Client: The site on this bacterial TIR domain-containing protein includes a tryptophan. What surrounds it, and what does our 90-residue minibinder place there?

Target sequence: MRKKVKFFVSYAHANRQLSDNFLTRLCDVLAPSKKHDYVLWRDTGLVVGEDWEQQILSARDSCDFGLLLVSPAFLASKFITEKELPVFVSGNKPSIPVMLQPVDFARHDLKGLEKRQIFRLDFAGFTEPRSYSECRKQRRDDFILELFRAIEDRLV

Starting binder: SRLLRRLRKELREVRSAFEIAANDLFYAFQEYMKEHRKNLTPEEMRELQAAYMALMAAHDAIESVFEEAQEELLDEEEEEEEEEEEEEEQ

The two are predicted to dock like this:
């Protein structure tokens, strides 16, 4: 029987299309895991409703890990940086930060992620590790597979 | 080349600025509807929801253009690198 692992996925709504592309590939790779039954919760959009914020925060509080899809819009989002991110930056809940889009480590305020290793793909021929958005279709599959291995290694 | 890398950097900067502004707009629209929910008729709420969905669709279309443009620049950079490697091997 596989161990259930629940992820809270944090991403900027403006990155919905790219995040959906990423998450679809990740879920396909996670599904046949021998050891883990992954459940991903994500905010599927900003919809009109009285308790959408409470639903998001409740999912955050009940998750095992935060999967943080880092981008300039992610770092600029007041809701993410004030409401979702602090519990993961403090370490009260573990997180796996992933570089969805490139950010400038010297010029951008990383909102407490400065000392964290944010996952990027390092592949033969790259002059530097790349974010998911900077990868061509084939390299996106490599990105996802390497991320899956890193997640599994982290979970032991 | 330097030109292609500069174009890709400029595209990334424009895309990031657009995405930050769009994200702020989505939250502002949602906060307006939340604050005025009691003052809106069901028909007004449906109209606003439809307008929000149209905004999201327009945003998705623009994001697709950015993604396609970025992929084209990445493909061109790879082709240049392959040509340079072939020349050096000769």
């Amino acid at each position: 029987m596989r161990k259930k692992v629940k992820f809270f996925v944090s991403y900027a709504h403006a990155n919905r299309q790219l995040s959906d592309n990423f998450l679809t590939r990740l879920c396909d790779v996670l599904a046949p895991s021998k050891k883990h039954d992954y459940v991903l919760w994500r905010d599927t959009g900003l919809v009109v409703g009285e308790d959408w914020e409470q639903q998001i925060l409740s999912a955050r509080d009940s998750c095992d890990f935060g999967l943080l899809l880092v981008s300039p819009a992610f770092l600029a989002s007041k809701f993410i940086t004030e409401k979702e991110l602090p519990v993961f930056v403090s370490g009260n809940k573990p997180s796996i930060p992933v570089m969805l889009q490139p950010v400038d480590f010297a010029r951008h305020d990383l909102k407490g992620l400065e000392k964290r290793q944010i996952f990027r793909l390092d592949f033969a021929g790259f002059t530097e590790p790349r974010s998911y958005s900077e990868c061509r279709k084939q390299r996106r599959d490599d990105f996802i597979l390497e991320l899956f291995r890193a997640i599994e290694d982290r979970l032991v | 080349s330097r030109l292609l890398r500069r174009l890709r950097k400029e595209l990334r900067e424009v895309r990031s600025a657009f995405e930050i502004a769009a994200n702020d707009l989505f939250y502002a629209f949602q906060e307006y509807m939340k604050e005025h929910r009691k003052n809106l008729t069901p028909e007004e709420m449906r109209e606003l929801q439809a307008a929000y969905m149209a905004l999201m669709a327009a945003h998705d279309a623009i994001e697709s253009v950015f993604e396609e443009a970025q992929e084209e620049l990445l493909d061109e950079e790879e082709e240049e690198e392959e040509e340079e490697e072939e020349e050096e091997e000769q």

Consultant: The target's W52 lies beside L46 and F79 in a hydrophobic patch, which meets the binder's Y27. Elsewhere, the binder's two helices cover a loop carrying H13 and A14, and acidic side chains on its second helix face target arginines. All structures and outcomes here come from computational prediction, not experiment. Each candidate is compared with the parent, the best design so far; substituted residues are always the binder's, and their partners the target's.

Client: In the starting design, R37 grazes E50 and E67 forms a salt bridge with R140. Does R37Y/E67K give the target a stronger partner?

Consultant: No, a far weaker one is predicted, with no reliable placement on the target. Lysine would set a positive charge against R140, a plausible cause, though R37Y may contribute.

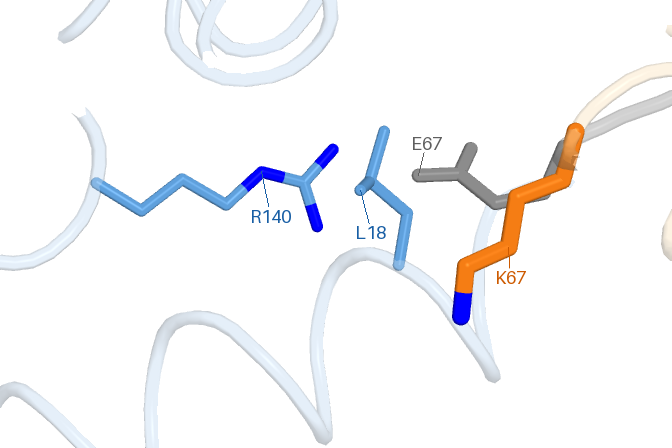
E67K near the target's L18 and R140, with the old side chain gray, the new one orange and target residues blue. The close-ups each come from a single predicted structure, whose polar contacts are dashed; the description keeps to bonds found in a majority of the models.

Client: E19 rests against A14 and hydrogen-bonds to N15 and Q101, while Q49 touches V48. Where does E19K/Q49E stand?

Consultant: Far behind the parent in predicted binding, and the complex is too uncertain to read. Lysine cannot accept hydrogen bonds as glutamate does, and Q49E puts charge beside a valine; either could be costly.

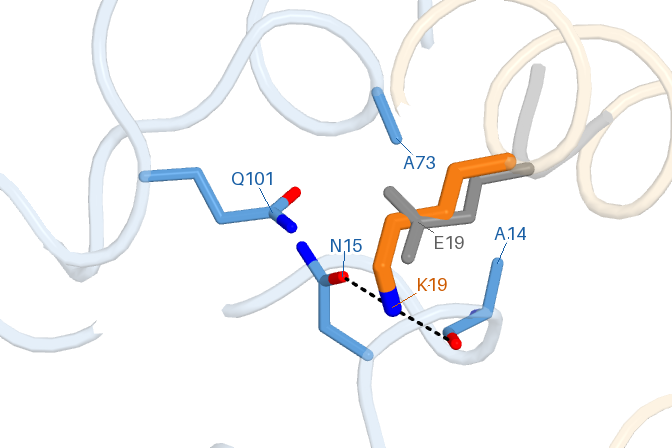
E19K with the target's A14, N15, A73 and Q101.

Client: I20 nestles against P72, A73 and A76, and M56 lies along H13 and R16. Does I20Y/M56I hurt binding?

Consultant: Yes, badly, according to the prediction, which finds no convincing arrangement. Tyrosine may be too bulky for that snug surface, or branched isoleucine may lack methionine's reach.

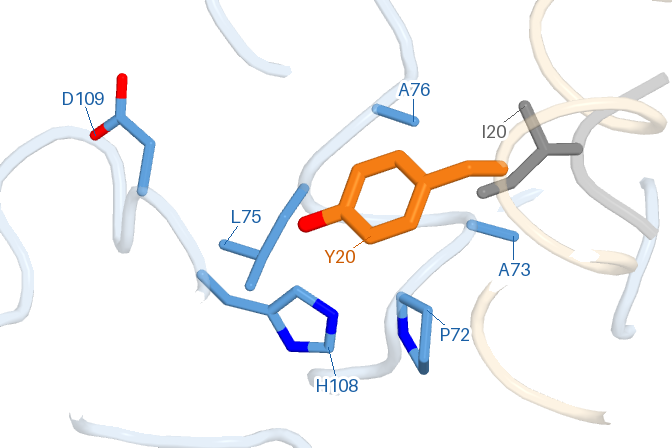
I20Y beside the target's P72, A73 and A76.

Client: Y27 covers L46, W52 and F79, and the binder's Y52 also touches L46. Does Y27H/Y52R make a stronger partner?

Consultant: No, a much weaker one, computationally, without a dependable binding mode. Both substitutions make the surface facing L46 more polar, but this pair cannot show whether either is harmful alone.

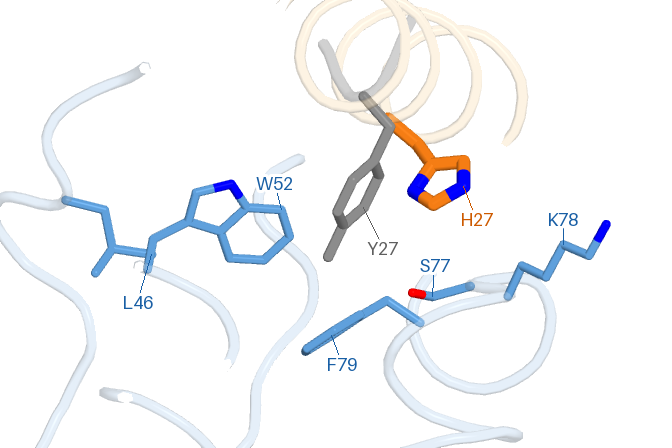
Y27H with the target's L46, W52 and F79.

Client: F26 leans on H13, while E63 only brushes A14 and Q17. Where does F26V/E63F fall?

Consultant: Far behind in the modelling, which cannot settle how it docks. Valine probably offers H13 too little surface, and the new phenylalanine at 63 may crowd its surroundings.

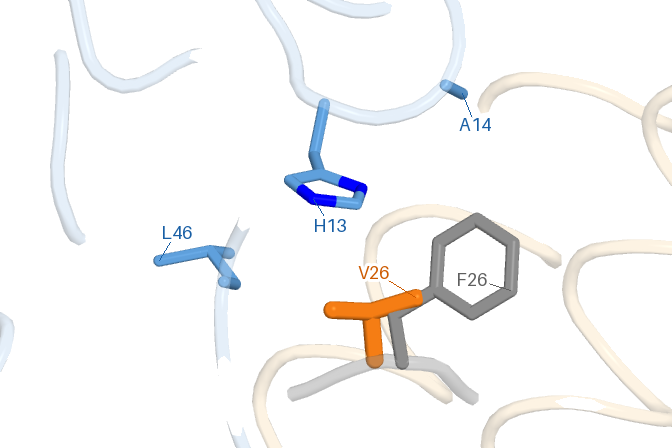
F26V near the target's H13, A14 and L46.

Client: D60 makes a salt bridge with R16 and a backbone hydrogen bond to Q17. Does F26Q/D60T, which also replaces the ring against H13, hurt?

Consultant: Yes, predicted binding drops sharply, and no trustworthy complex emerges. Threonine cannot balance the charge of R16 and glutamine has no aromatic face, so the loss could come from both helices.

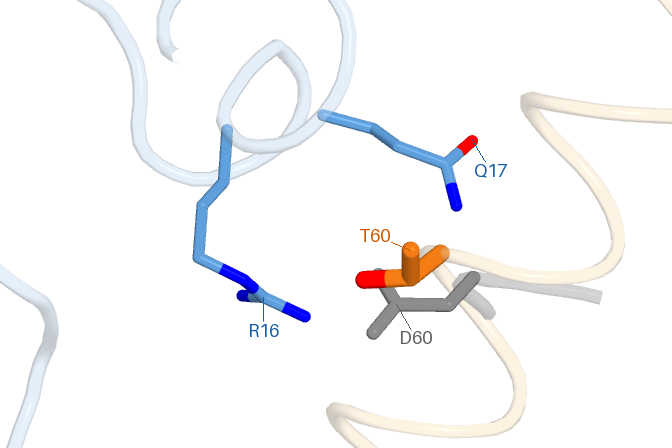
D60T, laid onto the earlier design's pose, with the target's R16 and Q17.

Client: R12 touches P102. N23 sits against A14 and hydrogen-bonds to the backbone of H13 and A14. Is R12E/N23H a stronger partner?

Consultant: No, it is expected to be far weaker. E12 keeps P102 but comes close to the like-charged E134, and H23 leaves the loop backbone to hydrogen-bond with S77. The binder's K9 gains a salt bridge to E128, yet E19 loses A14, and Y27 loses W52 and F79. Repulsion and the larger histidine may both be shifting the first helix.

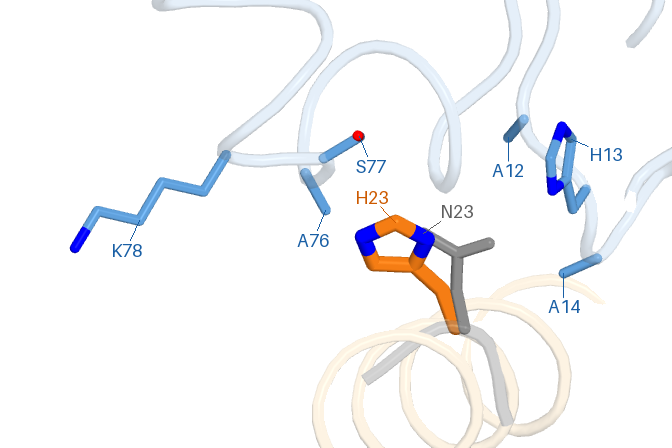
N23H among the target's H13, A14, A76 and S77.

Client: F26 contacts H13, and L74 contacts E134. Where does F26G/L74A stand?

Consultant: Far behind, by prediction, with its position on the target unresolved. Both substitutions remove contact surface, and glycine also tends to destabilize helices.

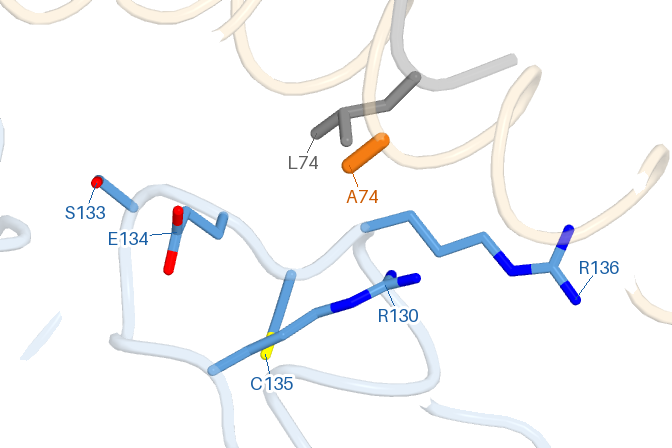
L74A near the target's S133, E134 and R136.

Client: N23 and F26 both engage the H13 and A14 loop. Does N23H/F26Q hurt binding?

Consultant: Yes, the computed loss is large, and there is no credible fit to inspect. Giving up the asparagine's backbone hydrogen bonds along with the ring would plausibly loosen the hold on that loop.

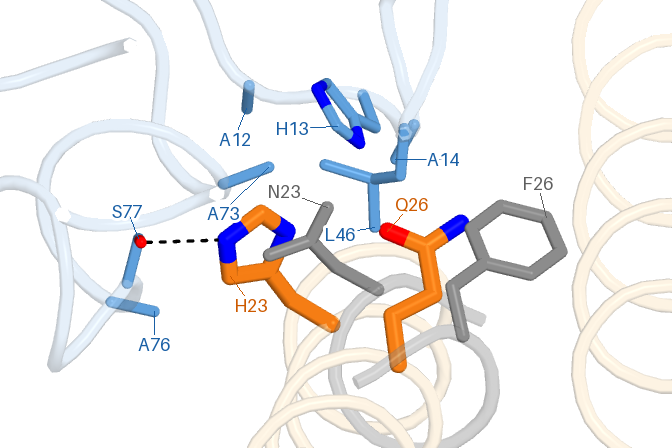
N23H and F26Q around the target's H13 and A14.

Client: R37 has only its glancing contact with E50, while D60 engages R16 and Q17. Does R37P/D60N make a stronger partner?

Consultant: No, the prediction is plainly weaker. P37 has no lasting contact, and N60 touches Q17 but loses the salt bridge to R16. Asparagine is about aspartate's size, which suggests the charge matters, although proline could also disturb the first helix.

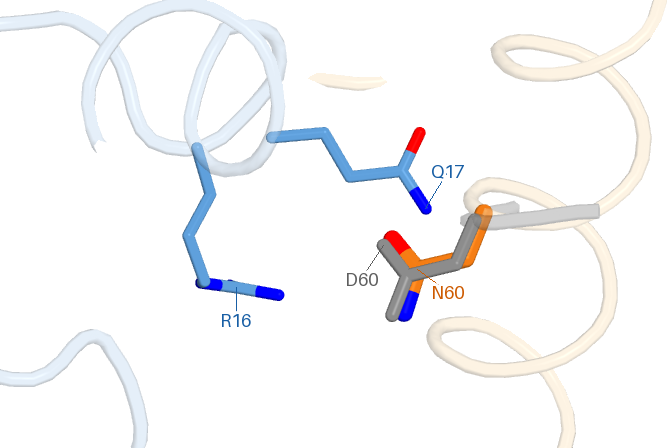
D60N with the target's R16 and Q17.

Client: Where does F26L/E63D land, changing the residue on H13 and the one skimming A14 and Q17?

Consultant: Far behind the parent in modelled binding. L26 still meets H13, and D63 hydrogen-bonds to Q17. The binder's Y27 gains H13, its Y52 trades L46 for a hydrogen bond to the G45 backbone, and its M53 picks up L46. These contacts do not explain such a drop, though leucine may be a poor substitute for a flat ring.

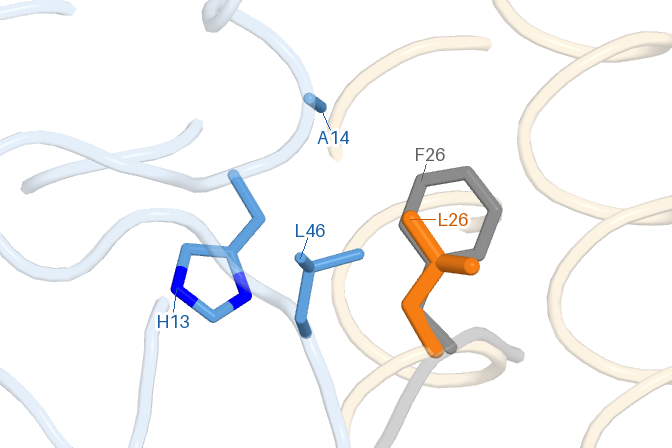
F26L beside the target's H13, A14 and L46.

Client: D60 and E67 pair with R16 and R140, respectively. Does D60M/E67Y hurt?

Consultant: Yes, severely in the prediction, leaving no well-defined complex. Neither replacement is charged, so both arginines would presumably be left without their acidic partners.

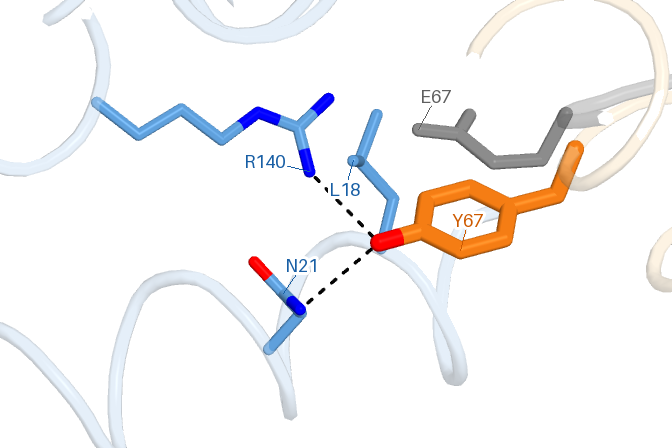
E67Y near the target's L18, N21 and R140.

Client: Y27 sits in the W52 patch, and Q70 hydrogen-bonds to the S133 backbone. Is Y27F/Q70K a stronger partner?

Consultant: No, a far weaker one is predicted, and its docking is uncertain. Phenylalanine removes only a hydroxyl, while lysine adds positive charge to a helix facing target arginines. I suspect the lysine, but the effects are not separated.

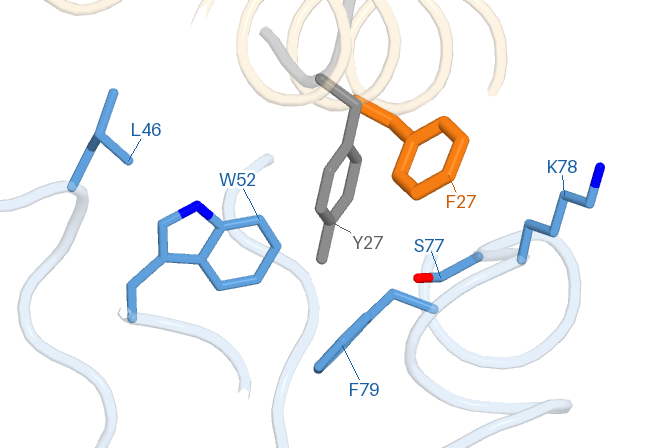
Y27F with the target's L46, W52 and F79.

Client: R12 lies against P102, and K38 has no consistent target contact. Where does R12N/K38E stand?

Consultant: Ahead in predicted binding, so it becomes the parent. N12 retains P102, E38 stays clear of the target, and the binder's Y27 adds a contact with H13. That hardly explains the gain. Perhaps a more negative binder suits this arginine-rich site, but neither substitution can take the credit alone.

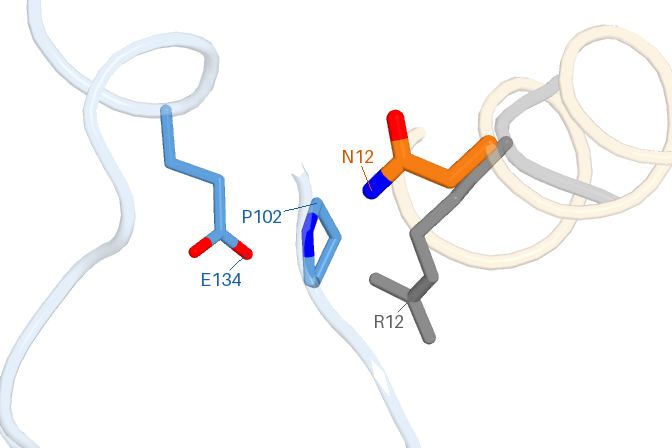
R12N with the target's P102 and E134.

Client: In this parent, Q70 hydrogen-bonds to the S133 backbone, and D75 lies against R136 in a salt bridge. Does Q70L/D75E hurt binding?

Consultant: No, it is predicted to help, and both substitutions carry forward. L70 rests against S133 without the hydrogen bond. E75 still touches R136, but the binder's E71 takes over the salt bridge, and Y27 gives up H13. Closer packing with a rearranged acidic cluster may account for the improvement, and leucine and glutamate also favor helices.

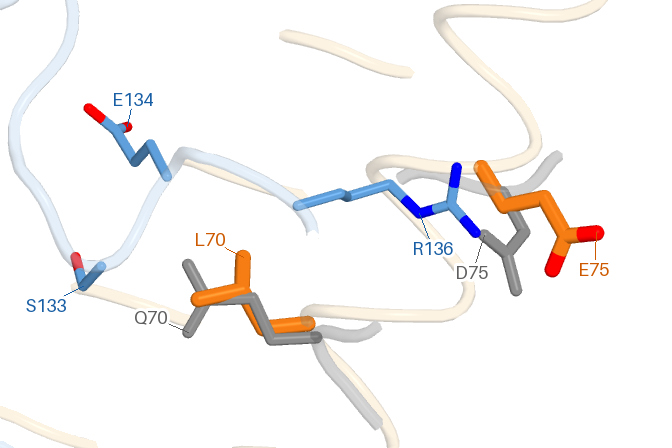
Q70L and D75E with the target's S133, E134 and R136.

Client: Y27 still covers L46, W52 and F79, whereas E72 has no regular partner. Does Y27H/E72K give a stronger partner?

Consultant: No, a roughly equivalent one in the prediction, so the parent stays. H27 only skims S77 and K72 makes no lasting contact, while the binder's M56 backbone and H59 gain hydrogen bonds to R16. Those may compensate for leaving the patch. Tyrosine therefore looks dispensable here, which casts suspicion on Y52R in the earlier pair, although that had a different parent.

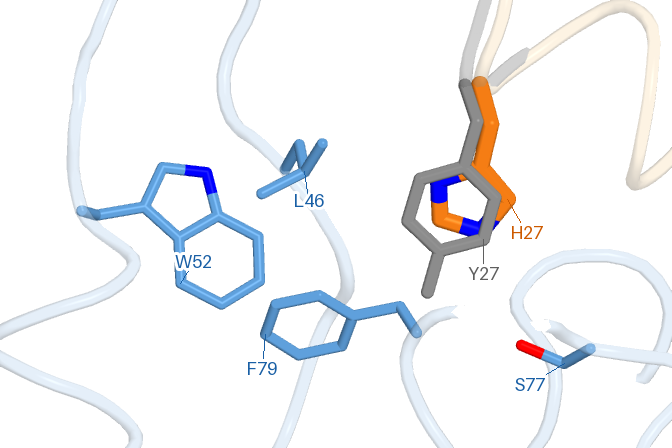
Y27H near the target's L46, W52, S77 and F79.

Client: Which design is best overall?

Consultant: The one carrying R12N/K38E/Q70L/D75E, predicted to bind far better than the start, with a confidently modelled interface in which N12 also hydrogen-bonds to E134.

Final binder: SRLLRRLRKELNEVRSAFEIAANDLFYAFQEYMKEHRENLTPEEMRELQAAYMALMAAHDAIESVFEEALEELLEEEEEEEEEEEEEEEQ

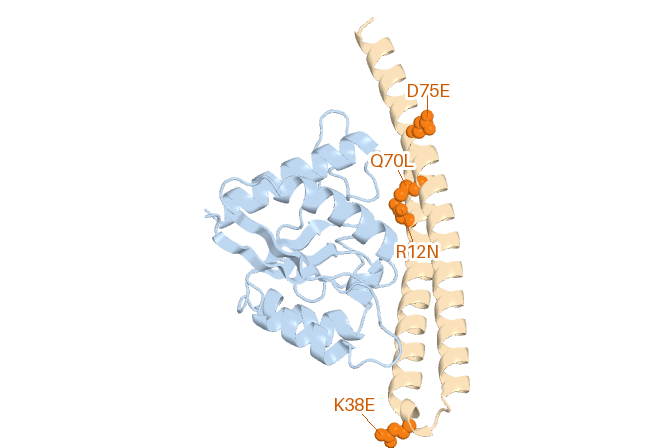
The whole final complex, with the target pale blue, the binder pale orange and side chains that differ from the start as orange spheres.

Client: What does this target want from a binder?

Consultant: Because substitutions come in pairs, single positions remain inferences. On the first helix, the predictions favor keeping a hydrogen-bond acceptor at 19 for N15 and Q101, a compact hydrophobic residue at 20 for P72, A73 and A76, asparagine at 23 for the H13 and A14 backbone, and phenylalanine at 26 against H13. A neutral polar residue suits 12. Tyrosine at 27 fills the W52 patch, though histidine can be tolerated.

On the second helix, they favor acids: D60 for R16, E67 for R140, and glutamates at 71, 75 and 78 around R136, with leucines at 70 and 74 against S133 and E134. They disfavor removing the charge at 60 or 67, shrinking 26, enlarging 20 or 23, and placing lysine at 19, 67 or 70.